The target is a RidA family protein from Chloroflexota.

Target sequence: MPYSLTDLDGMSLEAAQALPFEERDRLLDLIIAAGRGQSTDVVSYRTGLYADYFEEDLTRMLKVKAIKVLCRGTTSSGFDGLPVGENDEEQYRACFRHVKTHLDAAKTSFSRVVTLIVFLTNMDNWLLFNEVYREFIPNPPCRAVIGTTGLAQKPLAIEIVECIAYRVAE

Starting binder sequence: MSEFLDKEELQEFIDKARRIVDRVVKETPDNDRIKEFLQEQLDKFISAAKNGKLTKEELEELFNDLIRTSVRILLLFGPRPNQ

Folding the sequences together gives this model.
């Protein structure tokens, strides 16, 4: 199967550079087509180890800073410690609104998120999660969405444990 | 929510976009397709920024698109990190 741009965004630097020239050239065709507006582009940045490497180099080159947006895992719980939302969908929305608050405080936005790590307690809700996700981030970044049997409080449906974004350096 | 940037802020984005394109072209030598494409994207970005019709958020989205494009190109054709 030929690689997509989404597949490329998930590759390590070593894996991407090991691709045959013909595949790298074909992926360049896709990059060019996306830039010319010939297809809907799924926008993403590198996750994990690649993000660490390119973030530092990119920061120095571009005068933007990659920043960690969350002090701790973010759930639907409000300041009173109680989960917000009567169902999974409402919990997802509340969780993303809390992340938005952190992004605003860090003077960045969802459009600058490069890494997002999410735990869901019910992976049967994958499509529902994506619908809510697109309301906040229409062109999703590189992300990891991991199923779990439970979170710290039994009614919790979601926790976002990592959010890394760029902002303009001072 | 719908803020516009002043001229100095817009110029700052333009200068950063030029530096991104210049760096990627430098790091991907002997690839005329990349050079032509990135110059085209830079011209598109500068034109959009100077048009004055984009909000701050919309211009930031275009700038992030340029970053994403740059990362993808460097992944495929850039120098290896240990060389």
């Amino acid at each position: 199967m030929p690689y997509s741009l989404t597949d490329l965004d998930g590759m390590s630097l070593e894996a991407a550079q090991a691709l045959p020239f013909e595949e790298r050239d074909r992926l360049l065709d896709l990059i060019i087509a996306a830039g010319r507006g010939q297809s809907t582009d799924v926008v993403s940045y590198r996750t994990g180890l690649y993000a660490d490497y390119f973030e530092e180099d990119l920061t120095r080159m571009l005068k933007v800073k990659a920043i960690k947006v969350l002090c701790r895992g973010t759930t639907s719980s409000g300041f009173d410690g109680l989960p917000v939302g009567e169902n999974d969908e409402e919990q997802y929305r509340a969780c993303f609104r809390h992340v938005k608050t952190h992004l605003d405080a860090a003077k960045t936005s969802f459009s600058r998120v490069v890494t997002l790590i999410v735990f869901l307690t019910n992976m049967d809700n994958w499509l529902l999660f994506n619908e809510v996700y697109r309301e906040f981030i229409p062109n999703p970044p590189c992300r990891a969405v991991i199923g779990t049997t439970g979170l710290a409080q039994k009614p919790l449906a979601i926790e976002i444990v990592e959010c890394i974004a760029y902002r303009v350096a001072e | 929510m719908s803020e516009f940037l002043d001229k100095e802020e817009l110029q700052e984005f333009i200068d950063k976009a030029r530096r991104i394109v210049d760096r990627v072209v430098k790091e991907t030598p002997d690839n005329d397709r990349i050079k032509e494409f990135l110059q085209e994207q830079l011209d598109k970005f500068i034109s959009a920024a100077k048009n004055g019709k984009l909000t701050k958020e919309e211009l930031e989205e275009l700038f992030n698109d340029l970053i994403r494009t740059s990362v993808r190109i460097l992944l495929l054709f850039g120098p290896r990190p240990n060389q």

All structures here are computer models, and every effect on binding is predicted from them rather than measured.

## Variant 1: I67W

In the I67W variant, the binder's predicted hold on the target is essentially unchanged. I67, on binder helix 3, rests against target L62, while the larger tryptophan reaches target L58, E162 and I164 in a shifted pose. The new contacts seem only to replace the old, and the starting design remains the parent.

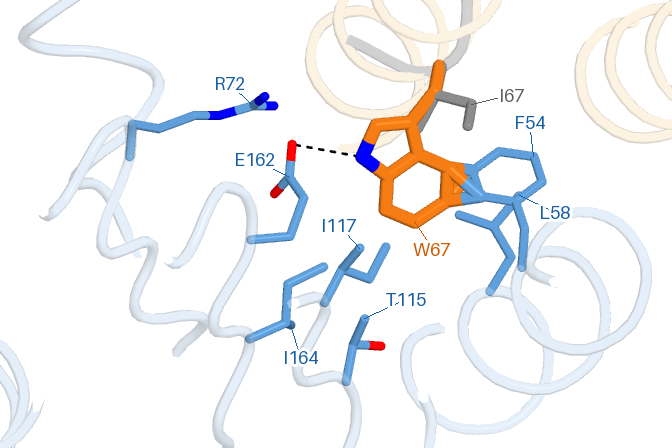
I67W near target L58, E162 and I164, with the old binder overlaid on the new pose (old side chain gray, new orange, target residues blue). Each close-up shows one of several predicted models, with close polar atoms joined by dashes; the description keeps to bonds found in a majority of the models.

## Variant 2: R33L

For the binder carrying R33L, modelled association is strongly disfavored relative to the parent. R33, on helix 2, forms salt bridges with target D25 and D29 and lies against target L28. Leucine cannot pair with those acids, which may be why the variant has no reliable placement on the target.

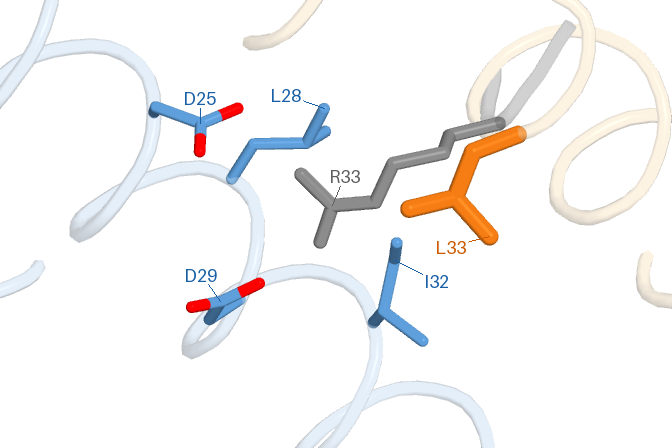
R33L overlaid on the parent's pose, with target D25, L28 and D29.

## Variant 3: R68D

My guess from the model is that R68D weakens binding. This helix 3 arginine leans on target Y45, whereas aspartate hydrogen bonds to target S44 as the binder repositions. The short acid probably cannot replace a long side chain lying against an aromatic ring.

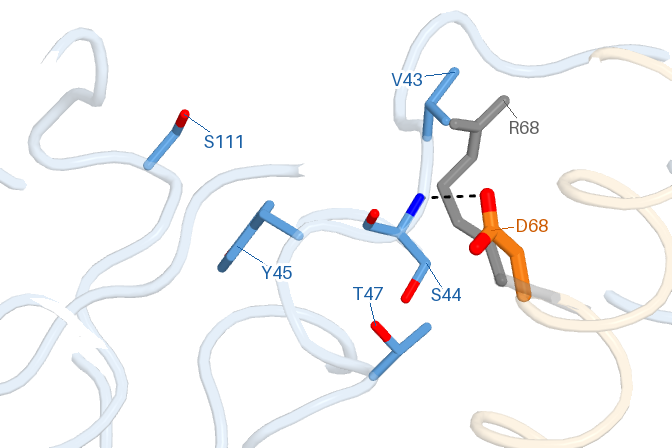
R68D with target S44 and Y45.

## Variant 4: K16L, E60F, R72Q

Together, K16L, E60F and R72Q are expected to lower affinity. On helix 1, L16 gains contact with target D57 and M61. On helix 3, F60 gives up the salt bridge to target R112, and Q72 keeps target I31 but loses L5, L8 and the salt bridge to D9. Those losses plausibly outweigh the gains, though no mutation is isolated.

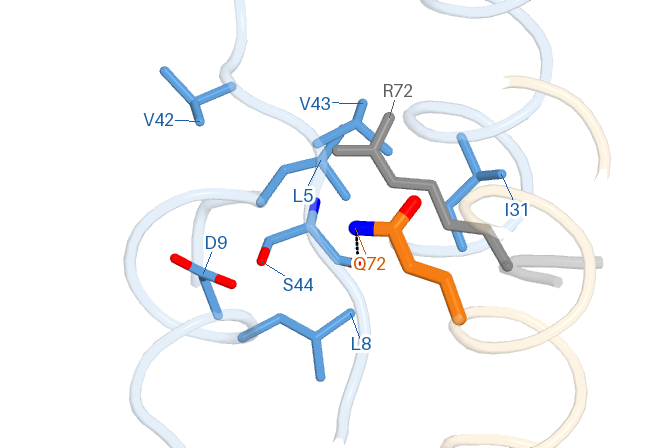
R72Q with target L5, L8, D9 and I31.

## Variant 5: F13M, R23L, I34A

With F13M, R23L and I34A in place, the binder appears in the model to underperform the parent. F13 only grazes the target to begin with. Position 23, also on helix 1, loses target M61, while A34 on helix 2 still touches target L28. Binder I73 also comes away from target I31. Looser packing is a possible cause, but I can't assign it to one mutation.

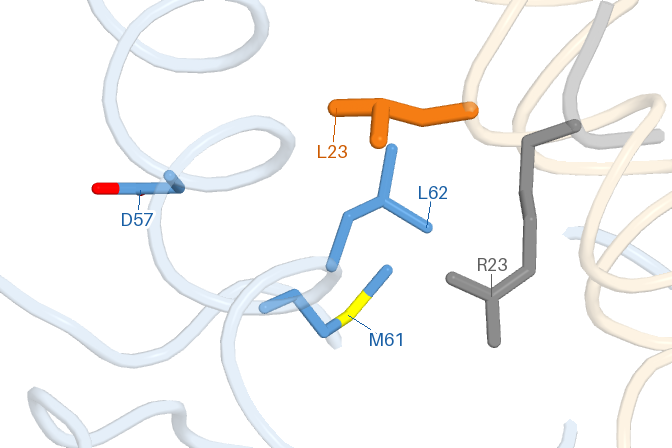
R23L with target D57, M61 and L62.

## Variant 6: F63V

With F63V, predicted affinity is roughly retained from the parent. Neither side chain makes lasting contact with the target from this helix 3 position, which probably explains the tolerance. The parent stays.

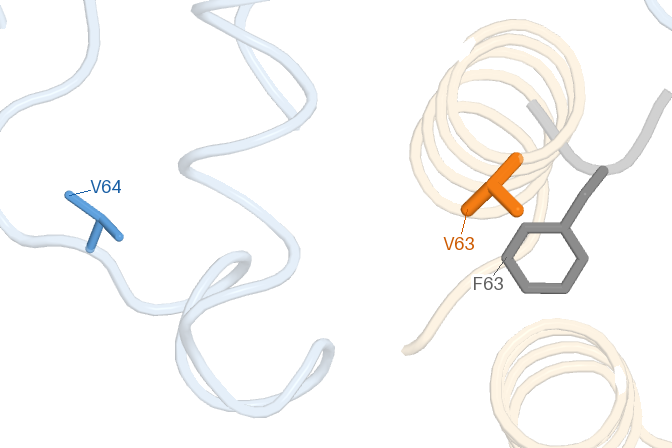
F63V with target V64.

## Variant 7: R33E

In the R33E variant, the computed hold on the target is weaker. Glutamate touches target I32, but it puts a negative charge beside target D25 and D29, where arginine forms salt bridges. As with leucine, losing the positive charge is the likely problem. The contacts don't explain why leucine fares worse still.

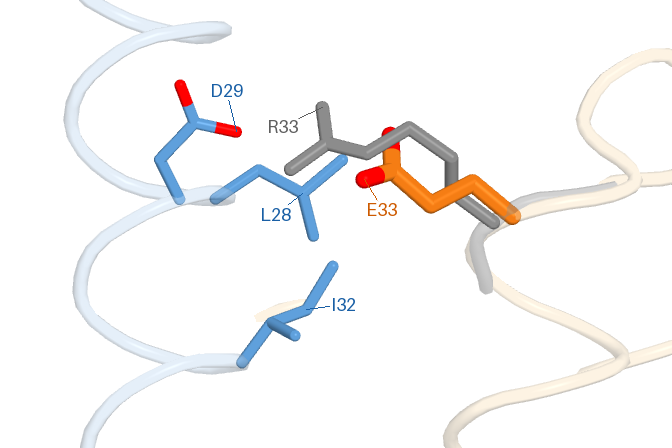
R33E near target L28, D29 and I32, with the old binder overlaid on the new pose.

## Variant 8: V71P

For the binder carrying V71P, association is predicted to be disfavored. Valine just brushes target L58, and proline makes no persistent contact. Elsewhere, binder F37 loses target I31 while binder F77 gains target F21. Proline lacks the backbone NH that helices use for hydrogen bonding, so I suspect it distorts helix 3.

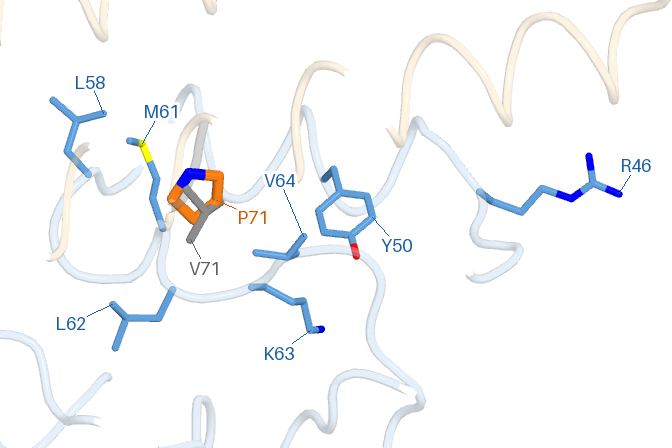
V71P with target Y50, L58 and M61.

## Variant 9: P81V

My reading of the model is that P81V leaves binding about the same. In the binder's C-terminal loop, valine keeps target L13 but loses Y53. Binder E61 gains a salt bridge to target R46, and a backbone hydrogen bond to target Q17 passes from binder L75 to P79. These trades seem to cancel, and the mutation is not kept.

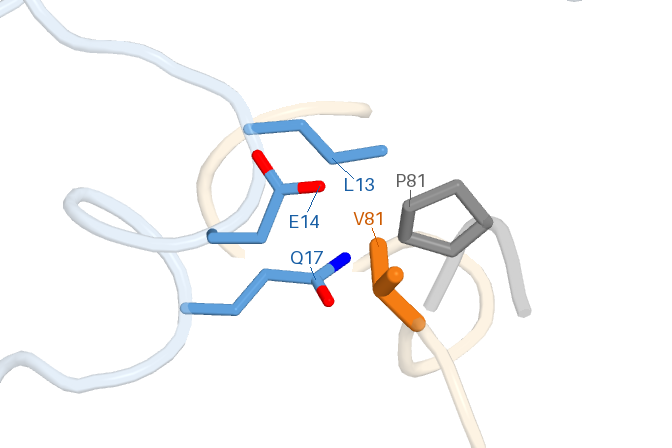
P81V near target L13, E14 and Q17, with the old binder overlaid on the new pose.

## Variant 10: L76Q

L76Q is expected to lower affinity sharply. Near the end of helix 3, L76 nestles among target L8, R24 and L27 and makes a backbone hydrogen bond to R24. With glutamine, the model finds no convincing bound arrangement. Burying a polar amide in this largely greasy site is probably costly.

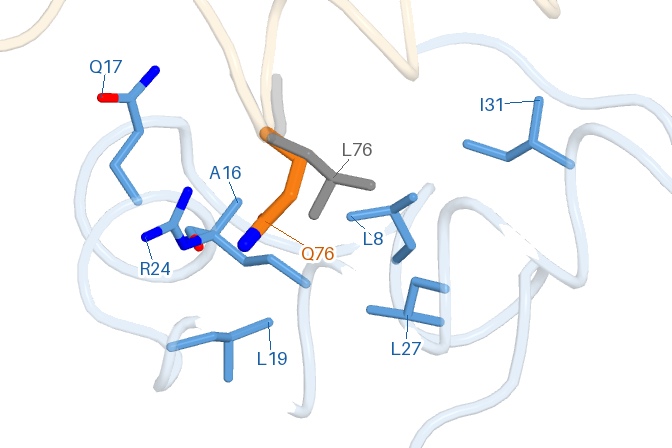
L76Q overlaid on the parent's pose, with target L8, R24 and L27.

## Variant 11: R33N, E61K, R68V

With R33N, E61K and R68V in place, the binder is predicted to fall far short of the parent. It has no trustworthy pose, so I can only go by the old contacts. E61 has no stable partner, R68 lies against target Y45, and R33 pairs with target D25 and D29. Losing R33 could be enough, given R33L, but the other mutations may contribute.

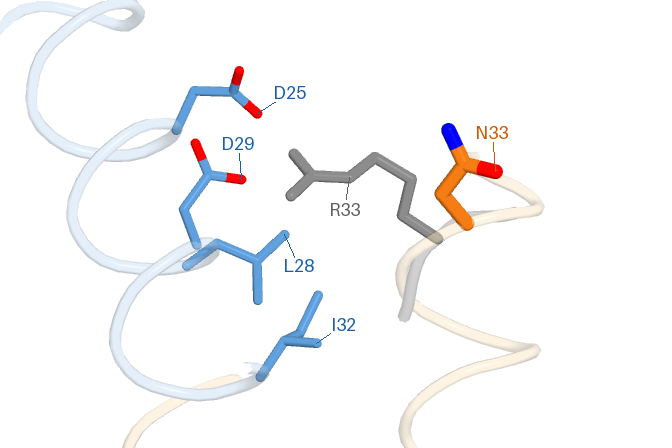
R33N overlaid on the parent's pose, with target D25, L28 and D29.

## Variant 12: F77M

With F77M, computed affinity is diminished versus the parent. At the end of helix 3, phenylalanine covers target R24 and L28, while methionine keeps only L28. Binder F37 and R80 gain contacts with target R36 and Q17, respectively, but these apparently don't make up for a flat ring against the arginine.

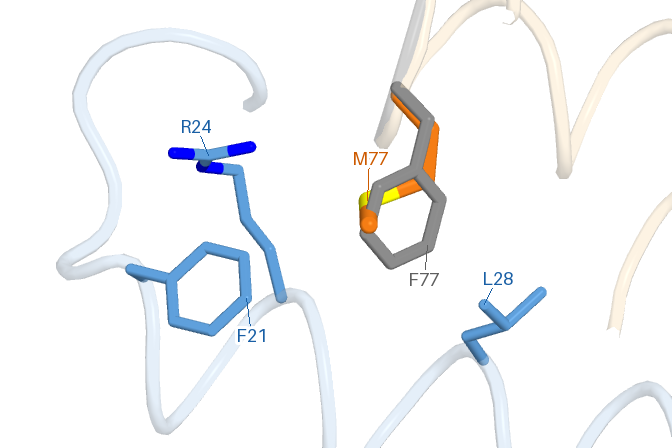
F77M near target F21, R24 and L28, with the old binder overlaid on the new pose.

## Variant 13: R33Y

In the R33Y variant, the predicted hold on the target is much weaker. No dependable complex emerges. Tyrosine offers bulk and a hydroxyl but cannot form arginine's salt bridges to target D25 and D29. Every replacement tried here removes the positive charge and fares worse, so charge looks like the requirement.

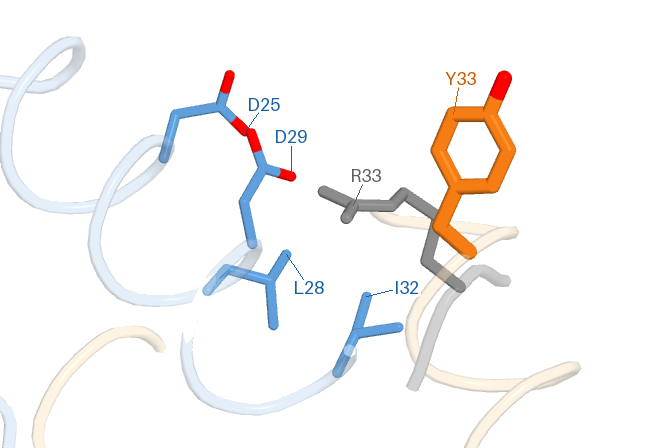
R33Y with target D25, L28 and D29.

## Variant 14: E60K, S70A, L75K

For the binder carrying E60K, S70A and L75K, modelled association is favored over the parent. All three sit on helix 3. K60 loses the salt bridge to target R112 and only skims target L49, while position 70 has no consistent contact before or after.

L75 touches target L8, L13, A16 and Y50, with a backbone hydrogen bond to Q17. In the new pose, K75 keeps L8 and L13 and hydrogen bonds to the backbone of target L8, D9 and M11. Lysine suits such a spot, since its hydrocarbon stem can lie against leucines while its amine reaches backbone carbonyls. That is a plausible source of the gain, but L75K is never tested alone. This variant becomes the parent.

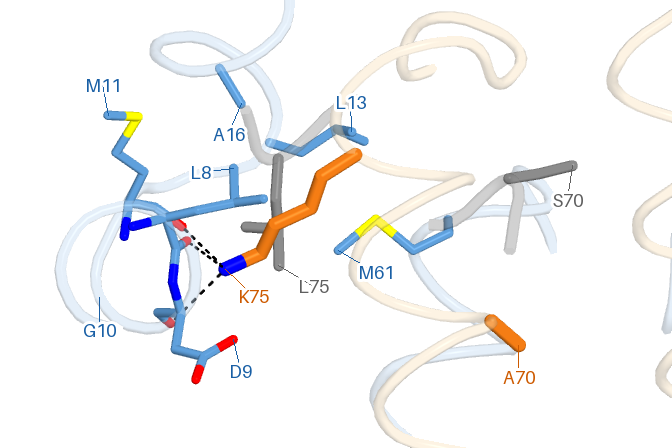
L75K and S70A with target L8, D9, M11, L13 and M61.

## Variant 15: V71F

Going by the model, my guess is that V71F weakens binding. In the new parent, V71 lightly touches target F54 and D57. Phenylalanine makes fuller contact with F54, so the contacts alone don't explain the drop. The bulky ring may push the binder into a poorer position.

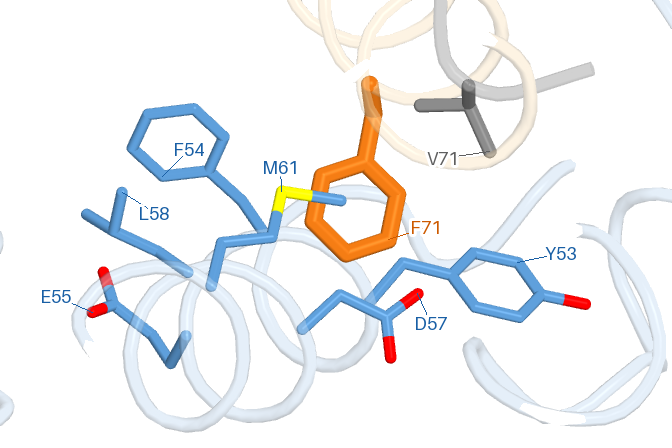
V71F with target F54, D57 and L58.

## Variant 16: V71I

V71I is expected to leave affinity about intact. Isoleucine swaps valine's slight contacts with target F54 and D57 for packing against target M61. Its similarity to valine may be why it is tolerated where proline and phenylalanine are not. The parent keeps V71.

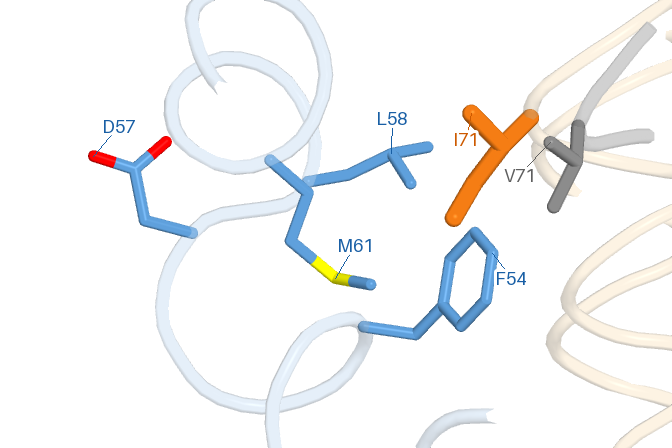
V71I with target F54, D57 and M61.

## Variant 17: R80P

With R80P in place, the binder is predicted to outbind the parent. In the C-terminal loop, arginine grazes target Q17 and A18, and proline grazes only Q17, so local contacts explain little. As the binder resettles, its R23 hydrogen bonds to target T59, K44 meets target T40, and E58 meets target V43. Proline may stiffen the loop in a shape that favors this pose. The mutation is kept.

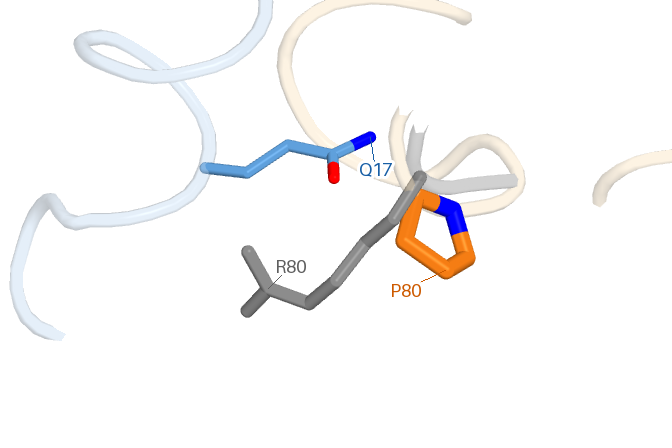
R80P near target Q17, with the old binder overlaid on the new pose.

## What the target wants

The best design carries E60K, S70A, L75K and R80P, and its predicted binding is far better than the starting design's.

Final binder sequence: MSEFLDKEELQEFIDKARRIVDRVVKETPDNDRIKEFLQEQLDKFISAAKNGKLTKEELKELFNDLIRTAVRILKLFGPPPNQ

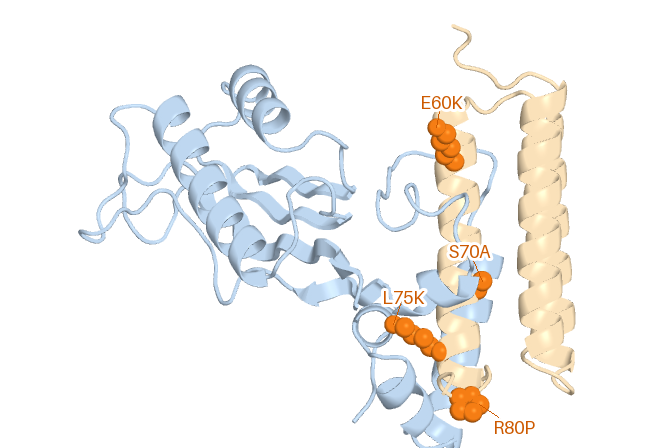
The final complex, with the target pale blue, the binder pale orange and the side chains changed from the start as orange spheres.

The predictions favor a positive side chain at binder position 33, facing target D25 and D29, a hydrophobic one at 76, against target L8, R24 and L27, and an aromatic ring at 77, over target R24 and L28. Binder F37 and I73 add hydrophobic contact around target I31, though neither is mutated here. R72, which pairs with target D9, looks worth keeping, but it changes only alongside other mutations.

They also favor lysine at 75, reaching the target backbone around L8 to M11, in combination with K60 and A70, and proline at loop position 80. Position 71, beside target Y50 in the final model, does best with valine or isoleucine. Positions 63, 67 and 81 tolerate the substitutions tried without a clear gain.

The changes to avoid, by these predictions, are a neutral or acidic residue at 33, glutamine at 76, methionine at 77, aspartate at 68, and proline or a bulky ring at 71.